Near the C-terminal end of the target, a leucine sat in a helix between a tyrosine and a lysine, offering a binder both a greasy side chain and backbone atoms for hydrogen bonding. The target was RNA polymerase subunit sigma-24 from Candidatus Schekmanbacteria, or possibly one domain of it, and the starting design was a 70-residue minibinder. All structures and binding effects here were computed, not measured in a laboratory.

Target sequence: MLVQRSKDGDIKAFEKLFLKYQSKVYNFTLRMVQNREDAEELTQESFAKAYVSIRRLRENDAFKGWLMRIAINTIRDKLKSGREDKWSYSGIKTDSDEDTRQNQIPDSSWNGEKEVLDKELKKITIDALSSLTSIHREVILLHHFESLRVEEIAKILQLSEGTVKSRLARGREALVKKLKPYLK

Starting binder: MLTEEDLEDFIEYLVKNIKKGEKIKEEEFEEAIEEFYKKKGGKPTKLQIKIFKIIYYFLFSDNFEELFDL

Here is the predicted structure of the unmutated complex.
């Protein structure tokens, strides 16, 4: 209903889709780029592109996967552009690490031992994800966090299913290697 | 107490003995972890048990958001 109304030009309907999916797109983007300011910018850009393109969506119930494809392409365009233009002293992307690591998880709850364990687990997992290359990180996020099947990921990323499976295997191996020191 | 080789052997044991795509009962999984540490003269912390659960779900392609309340 919201998707069809948005395709018909109802901007209020699209604003409701934005509110519904904003956090999911933002969190995926943040896990990919590990910079809050960039994730906010790329999320806004992704929804702007989605608004312009929603009339091309053939199946209304495919909206989530279609939106994730737009987000991935938006992230890839940013990463490609940054690689070509990365020698700037005032805009070095690597300096964003100090900004991201301390403010990444809001402290909205304080209920005892469970809360402390959950925060520590999130930090460990985020650090492990940050150790992956972008090509491994994106397949891990799409498969394990977004619950997309290998064939869907292959379509979104324009890869063979074999390449997706290979990247998942290597990404999982790298994550396990990063997590093992905590088990000693 | 625990070596890198010990952990690799235990993770490989879990992978080989757990059917792909079939959920293990949580109690059985935690018991296996407790037995592993007991054989090495220790007990796992609650954090270590949760990390093993993450490793298990990576290997069997389960949704991680349920583990993190994200």
């Amino acid at each position: 209903m919201l998707v069809q109304r948005s395709k018909d030009g109802d901007i209020k309907a699209f604003e409701k889709l934005f509110l519904k999916y904003q956090s999911k797109v933002y969190n995926f983007t943040l896990r990919m780029v590990q910079n809050r300011e960039d994730a906010e910018e790329l999320t806004q850009e992704s929804f702007a592109k989605a608004y312009v393109s929603i009339r091309r969506l053939r199946e209304n119930d495919a909206f989530k996967g279609w939106l994730m494809r737009i987000a991935i392409n938006t992230i890839r365009d940013k990463l490609k552009s940054g690689r070509e233009d990365k020698w700037s002293y005032s805009g070095i992307k690597t300096d964003s690490d100090e900004d991201t690591r301390q403010n990444q998880i809001p402290d909205s709850s304080w209920n005892g031992e469970k809360e402390v364990l959950d925060k520590e687990l999130k930090k460990i997992t985020i650090d492990a994800l940050s150790s992956l290359t972008s090509i491994h990180r994106e397949v891990i996020l799409l498969h394990h966090f977004e619950s997309l099947r290998v064939e869907e990921i292959a379509k979104i990323l324009q890869l063979s299913e074999g390449t997706v499976k290979s990247r998942l295997a290597r990404g999982r191996e790298a994550l396990v290697k990063k997590l093992k020191p905590y088990l000693k | 107490m625990l070596t890198e080789e010990d952990l690799e052997d235990f993770i490989e044991y879990l992978v080989k003995n757990i059917k792909k795509g079939e959920k293990i009962k949580e109690e059985e999984f935690e018991e296996a972890i407790e037995e592993f540490y007991k054989k090495k003269g220790g007990k796992p912390t609650k954090l270590q048990i949760k990390i093993f659960k993450i490793i298990y779900y990576f290997l069997f392609s389960d949704n991680f958001e349920e583990l993190f309340d994200l």

That leucine was the target's Leu183, and the binder surrounded it with Leu7, Tyr37, Gln48, Ile51 and Phe52. Beside it, Glu4 and Glu8 of the binder's first helix formed salt bridges with the target's Lys180 and Lys184. The binder's third helix ran along a largely hydrophobic surface that included the target's Leu121, Ile124, Leu175 and Leu179.

A script made each mutant from the best design so far, called the baseline. Mutations are always in the binder, and residues numbered above 70 always belong to the target.

## Mutant 1: position 63

Against the baseline, Asn63 to Ile was predicted to tie on binding. Neither side chain kept up any contact with the target from this loop position, so the extra hydrophobic surface apparently had nothing to bury itself against. The starting design remained the baseline.

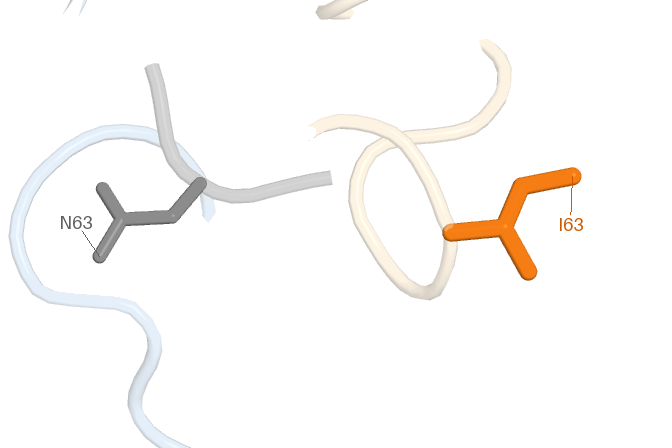
Asn63 to Ile, with the old binder overlaid on the new pose, the old side chain gray and the new one orange; target residues, blue in close-ups, are too distant to appear. The close-ups each come from a single predicted structure, whose polar contacts are dashed; the text goes by what most predictions agree on, which may be fewer bonds.

## Mutant 2: positions 7, 11 and 64

Changing Leu7 to Arg, Ile11 to Met and Phe64 to Leu hurt predicted binding. In the first helix, Leu7 had rested against the target's Leu183 and Lys184, whereas Arg met Lys180 and Leu183. Met11 and Leu64 made no lasting contact. The pose shifted, and Leu2 and Glu4 both let go of Lys184. A positive charge among lysines was a plausible culprit, though it was not tested alone. The mutant was dropped.

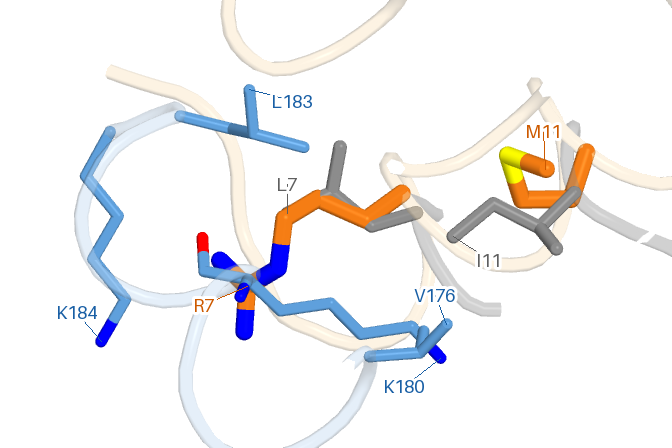
Leu7 to Arg and Ile11 to Met, with the target's Val176, Lys180, Leu183 and Lys184.

## Mutant 3: positions 7, 46 and 50

My read on Leu7 to Arg, Lys46 to Glu and Lys50 to Glu was a loss in predicted affinity. Arg7 hydrogen-bonded to the backbone of the target's Lys180, but Glu4 again lost Lys184. In the third helix, Glu46 gave up the contact with Leu117, and Glu50 lost the salt bridge to Asp118, putting like charges near each other. Any of these could have contributed, and none was kept.

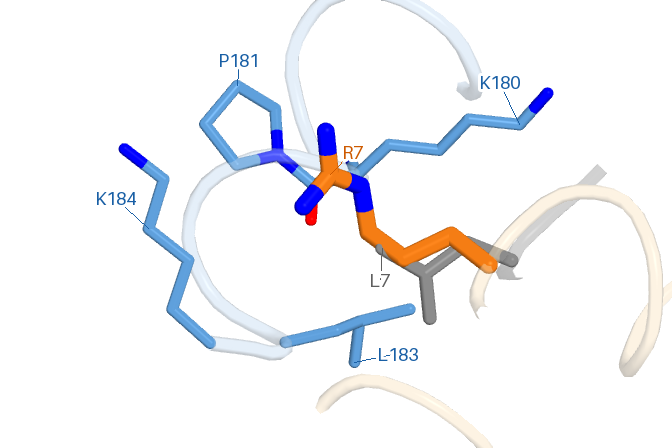
Leu7 to Arg, with the target's Lys180, Pro181, Leu183 and Lys184.

## Mutant 4: positions 7, 54 and 69

Carrying Leu7 to Phe, Ile54 to Val and Asp69 to Asn, the binder was about unchanged in modelled binding. Phe7 spread across the target's Val176, Lys180 and Leu183, suggesting room for a larger hydrophobic group. Val54 still reached Leu121 from the third helix, and position 69 stayed off the interface. The baseline stood.

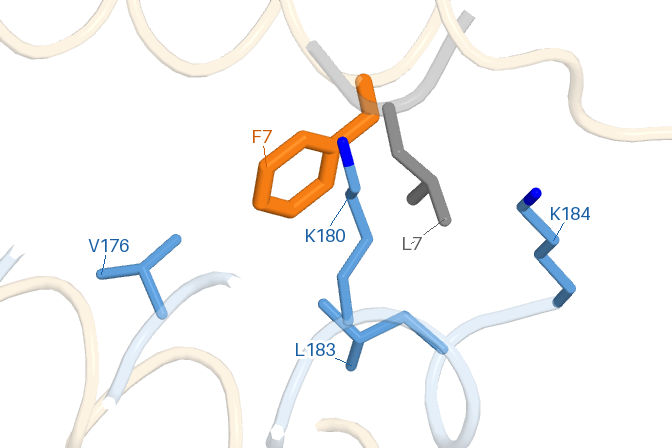
Leu7 to Phe, with the target's Val176, Lys180, Leu183 and Lys184.

## Mutant 5: positions 4, 55 and 69

The computed affinity with Glu4 to Asp, Ile55 to Val and Asp69 to Leu roughly equalled the baseline's. The shorter Asp4 kept the salt bridge to the target's Lys184 but not to Lys180. Val55 covered Val176 and Leu179 as Ile had, and Leu69 found no partner. These conservative changes at the interface seemed tolerated, but were not adopted.

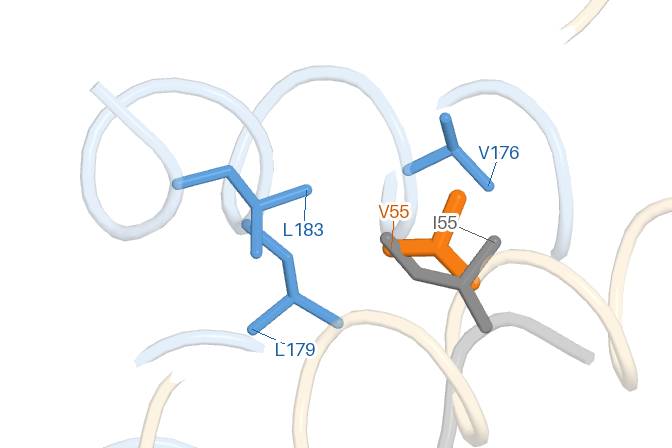
Ile55 to Val, with the target's Val176, Leu179 and Leu183.

## Mutant 6: positions 2, 62 and 65

Set against the baseline, Leu2 to Arg, Asp62 to Pro and Glu65 to Leu lost on predicted binding. Near the binder's N-terminus, Leu2 had leaned on the target's Lys184, and Arg did not, perhaps through charge repulsion. Positions 62 and 65 had no regular partner before or after, though proline may have constrained the loop, where Ser61 lost its hydrogen bond to Arg172. The mutant was discarded.

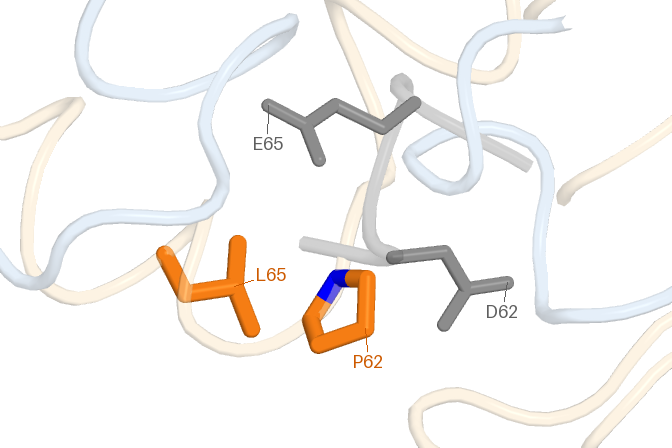
Glu65 to Leu and Asp62 to Pro, with the old binder overlaid on the new pose and no target residue near enough to draw.

## Mutant 7: position 8

Changing Glu8 to Gly weakened predicted binding. Glu8 had formed a salt bridge with the target's Lys180, which Gly only grazed. Leu7 also slipped off Lys184, and Ser61 lost its bond to Arg172. The cost probably came from the missing charge pair, from glycine's tendency to loosen a helix, or from both. Glu8 stayed.

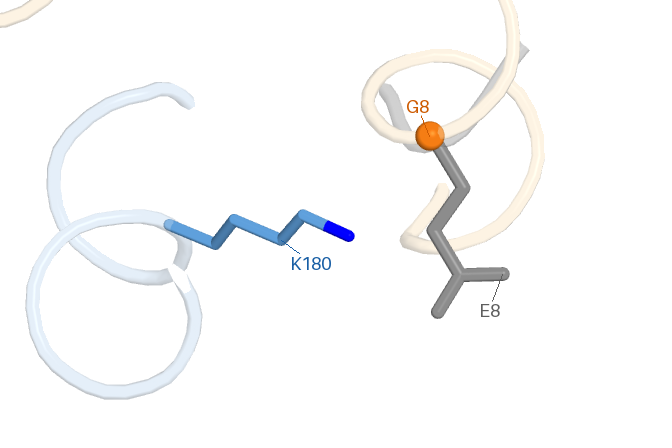
Glu8 to Gly, with the target's Lys180.

## Mutant 8: positions 48, 64 and 68

I read Gln48 to Arg, Phe64 to Trp and Phe68 to Gly as a drop in computed affinity. From the third helix, Gln48 had hydrogen-bonded to the target's backbone at Tyr182, Leu183 and Lys184. Arg kept only the bond to Lys184, so it may have fitted that backbone less well. Trp64 merely brushed His144, and Gly68 could have destabilized the fourth helix. The baseline was retained.

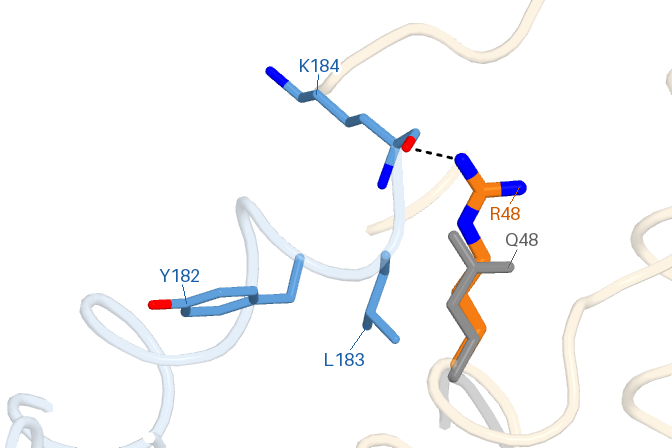
Gln48 to Arg, with the target's Tyr182, Leu183 and Lys184.

## Mutant 9: position 2

With Leu2 to Ile, the binder improved in predicted binding. Ile lay against the target's Lys184 just as Leu had, a reasonable pairing because much of a lysine side chain is hydrocarbon. Elsewhere, Ile51 gained contact with Leu179 and Gln48 lost its bond to the Leu183 backbone. The contacts did not clearly explain the gain. This mutant became the baseline.

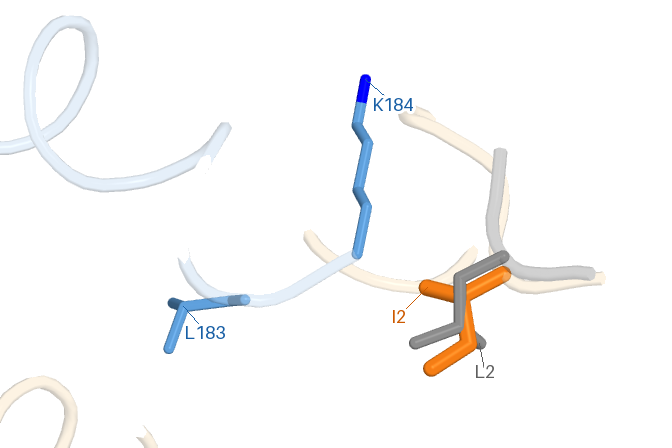
Leu2 to Ile, with the target's Leu183 and Lys184.

## Mutant 10: positions 7, 48 and 70

The predicted affinity with Leu7 to Val, Gln48 to Leu and Leu70 to Met trailed the baseline's by a wide margin. The complex could not be modelled reliably, so the new contacts were unknown. Leu cannot form the side-chain hydrogen bond that Gln48 had made to the backbone of the target's Tyr182, and Val7 may have been too short to span Lys180, Leu183 and Lys184. Leu70 had been off the interface. All three mutations were dropped.

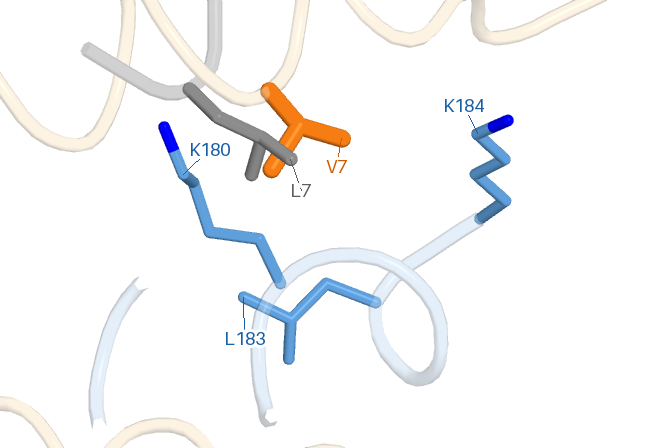
Leu7 to Val, with the target's Lys180, Leu183 and Lys184.

## Mutant 11: positions 46, 52 and 65

Compared with the baseline, Lys46 to Asn, Phe52 to Leu and Glu65 to Met came out about even on modelled binding. Leu52 still met the target's Leu183, suggesting that an aromatic ring was unnecessary there. Asn46 nearly lost touch with Leu117, while Met65 in the fourth helix settled against Phe145, and these may have offset each other. Nothing was carried forward.

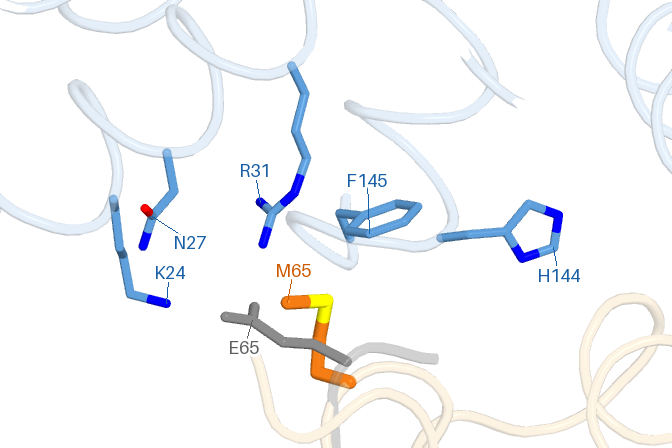
Glu65 to Met, with the target's Lys24, Asn27, Arg31, His144 and Phe145.

## Mutant 12: positions 4, 7 and 54

Changing Glu4 to Asp, Leu7 to Ile and Ile54 to Leu helped predicted binding. Asp4 again bridged only to the target's Lys184, and Ile7 kept Leu's contacts with Lys180, Leu183 and Lys184. Position 54 switched from Leu121 to Thr125. Each mutation preserved its chemistry while altering shape, so a snugger fit was plausible, but none could be credited alone. All three entered the baseline.

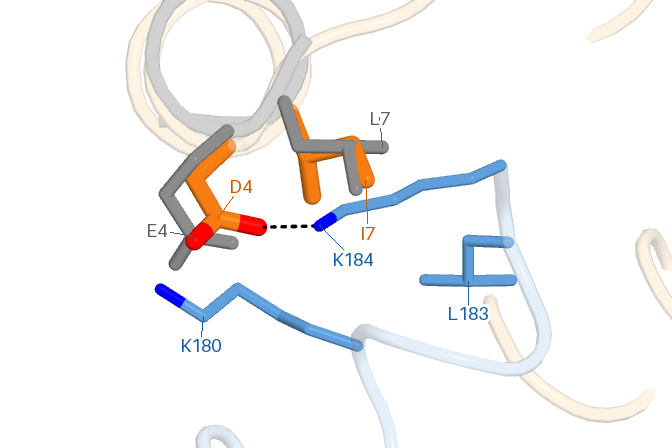
Leu7 to Ile and Glu4 to Asp, with the target's Lys180, Leu183 and Lys184.

## Mutant 13: position 62

My reading of Asp62 to Glu was no real difference in predicted affinity. This loop residue went from skimming the target's His143 to skimming His144. Phe64 picked up Thr125, His144 and Phe145, while Tyr57 left His144 and Ile51 left Leu179, in what looked like an even trade. Asp62 stayed.

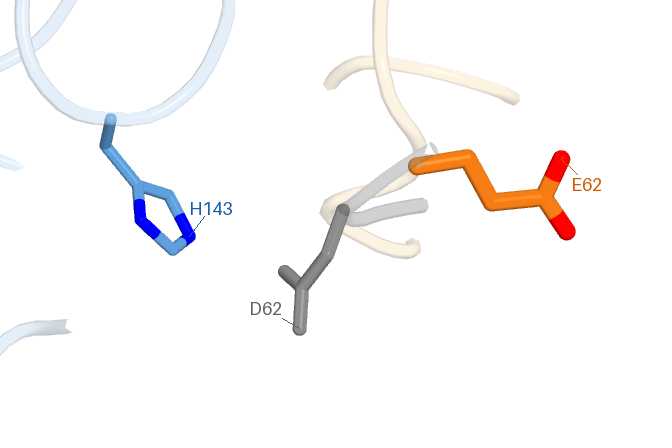
Asp62 to Glu, with the target's His143.

## Mutant 14: position 37

Carrying Tyr37 to Glu, the binder was severely impaired in computed binding. Tyr37 had reached from the second helix to hydrogen-bond with the backbone of the target's Leu183. Glu, shorter and normally unable to donate a hydrogen bond, lost that contact. Gln48 also lost its bonds to Tyr182 and Lys184, and Ile2 came off Lys184, suggesting that the tyrosine organized this whole corner. Tyr37 was kept.

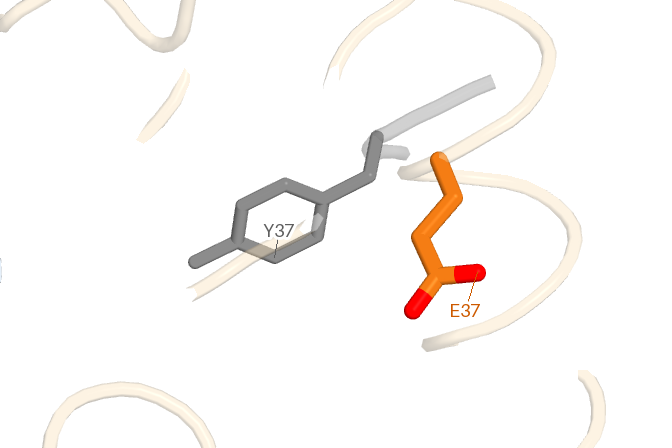
Tyr37 to Glu, with the old binder overlaid on the new pose and no target residue within drawing range.

## Mutant 15: positions 42, 48 and 62

The expected affinity with Gly42 to Arg, Gln48 to Asn and Asp62 to Glu about matched the baseline's. Asn48 gave up the target's Leu183 and Lys184 but kept the hydrogen bond to the Tyr182 backbone, which Arg had lost and Leu could not make. That hinted at the value of an amide here. In the loops, Arg42 only grazed Lys184 and Glu62 had no partner. The baseline held.

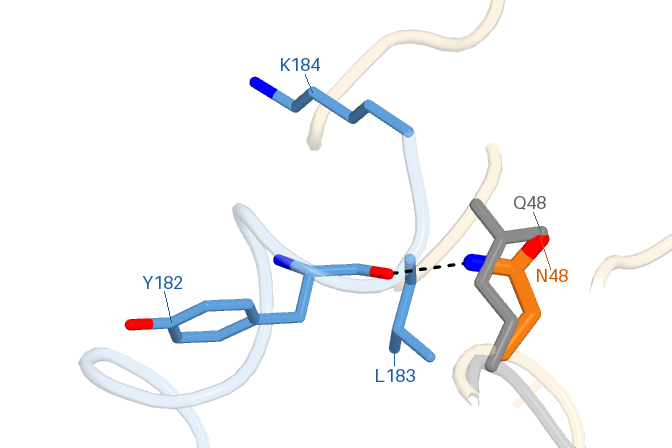
Gln48 to Asn, with the target's Tyr182, Leu183 and Lys184.

## Mutant 16: position 4

Against the baseline, Asp4 to Thr was a predicted draw on binding. Thr replaced the salt bridge to the target's Lys184 with a hydrogen bond, so a polar partner seemed sufficient, whether charged or not. Asp4 remained.

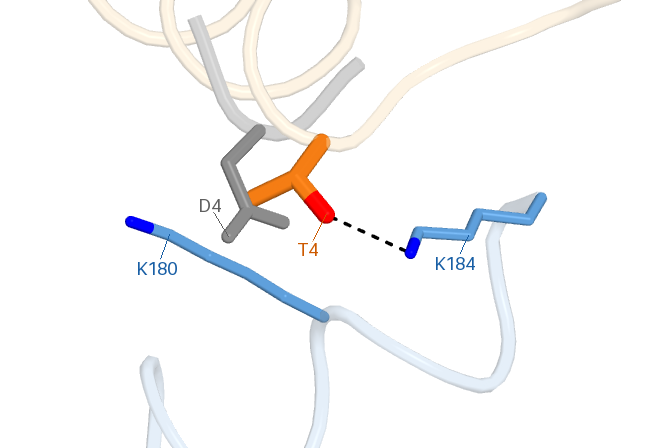
Asp4 to Thr, with the target's Lys180 and Lys184.

## Mutant 17: positions 64, 69 and 70

Changing Phe64 to Val, Asp69 to Asn and Leu70 to Lys strengthened predicted binding. None of the old residues had held the target consistently. Val64 nestled against His144 and Phe145 and made a backbone-to-backbone hydrogen bond with His144, while Lys70 formed a backbone hydrogen bond with Lys114. Asn69 stayed clear. Phe58 gained Ile140 and Asp62 gained Ser147, although Tyr57 left His144.

The small valine may have let the fourth helix sit closer, as the larger Leu and Trp had not, but each was tested alongside other mutations. This mutant became the baseline.

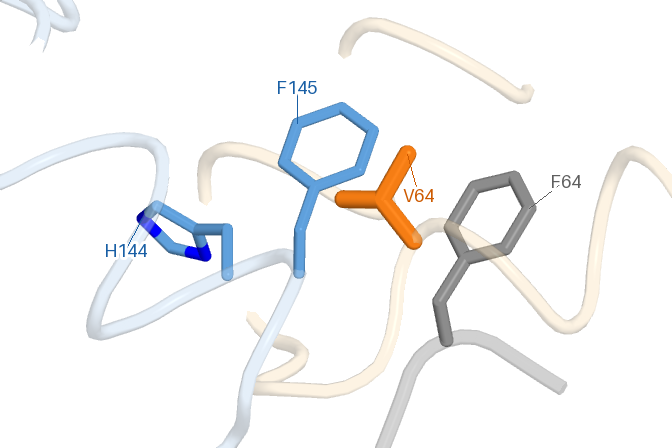
Phe64 to Val, with the target's His144 and Phe145.

## Mutant 18: position 22

I read Glu22 to Lys as making little difference to modelled affinity. This loop position was away from the target with either charge, and a new contact between Lys46 and the target's Leu117 brought no evident benefit. The mutation was not kept.

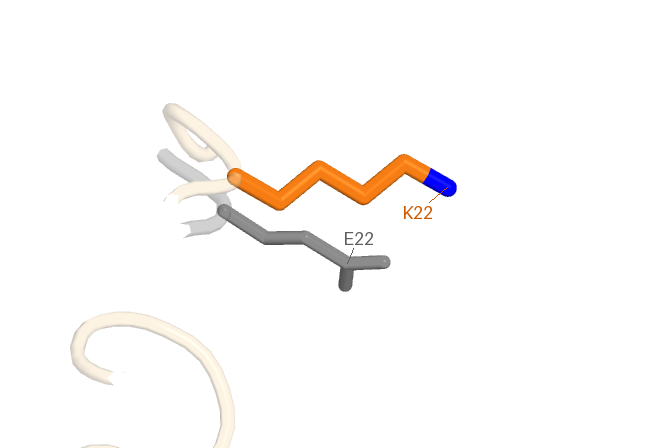
Glu22 to Lys, with no target residue close enough to show.

## What this target wants

The best design was mutant 17, predicted to bind far better than the start. It carried Leu2 to Ile, Glu4 to Asp, Leu7 to Ile, Ile54 to Leu, Phe64 to Val, Asp69 to Asn and Leu70 to Lys.

Final binder: MITDEDIEDFIEYLVKNIKKGEKIKEEEFEEAIEEFYKKKGGKPTKLQIKIFKLIYYFLFSDNVEELFNK

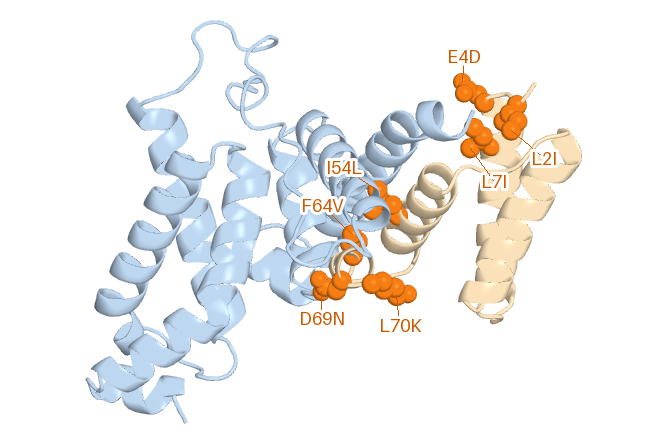
The final complex, with the target pale blue, the binder pale orange and the side chains that differ from the start as orange spheres.

The predictions favored hydrogen-bond donors aimed at the target's backbone from Tyr182 to Lys184: Tyr at binder position 37 and an amide, Gln or Asn, at 48. Around the target's Lys180, Leu183 and Lys184, they favored hydrophobic residues at 2 and 7, both Ile in the best design, with Glu at 8 and an acid or Thr at 4.

Along the third helix, the favored design laid hydrophobic side chains at 47, 51, 52, 54, 55 and 58 on the target's nonpolar surface and paired Lys50 with Asp118. In the fourth helix, Val64 sat against the target's His144 and Phe145, Leu67 and Phe68 covered Leu121, and Glu65 formed a salt bridge with the target's Arg31.

The predictions argued most directly against Glu at 37 and Gly at 8. With less certainty, because these came in combinations, they also disfavored Arg at 2, 7 or 48, Val at 7 together with Leu at 48, and acids at 46 and 50.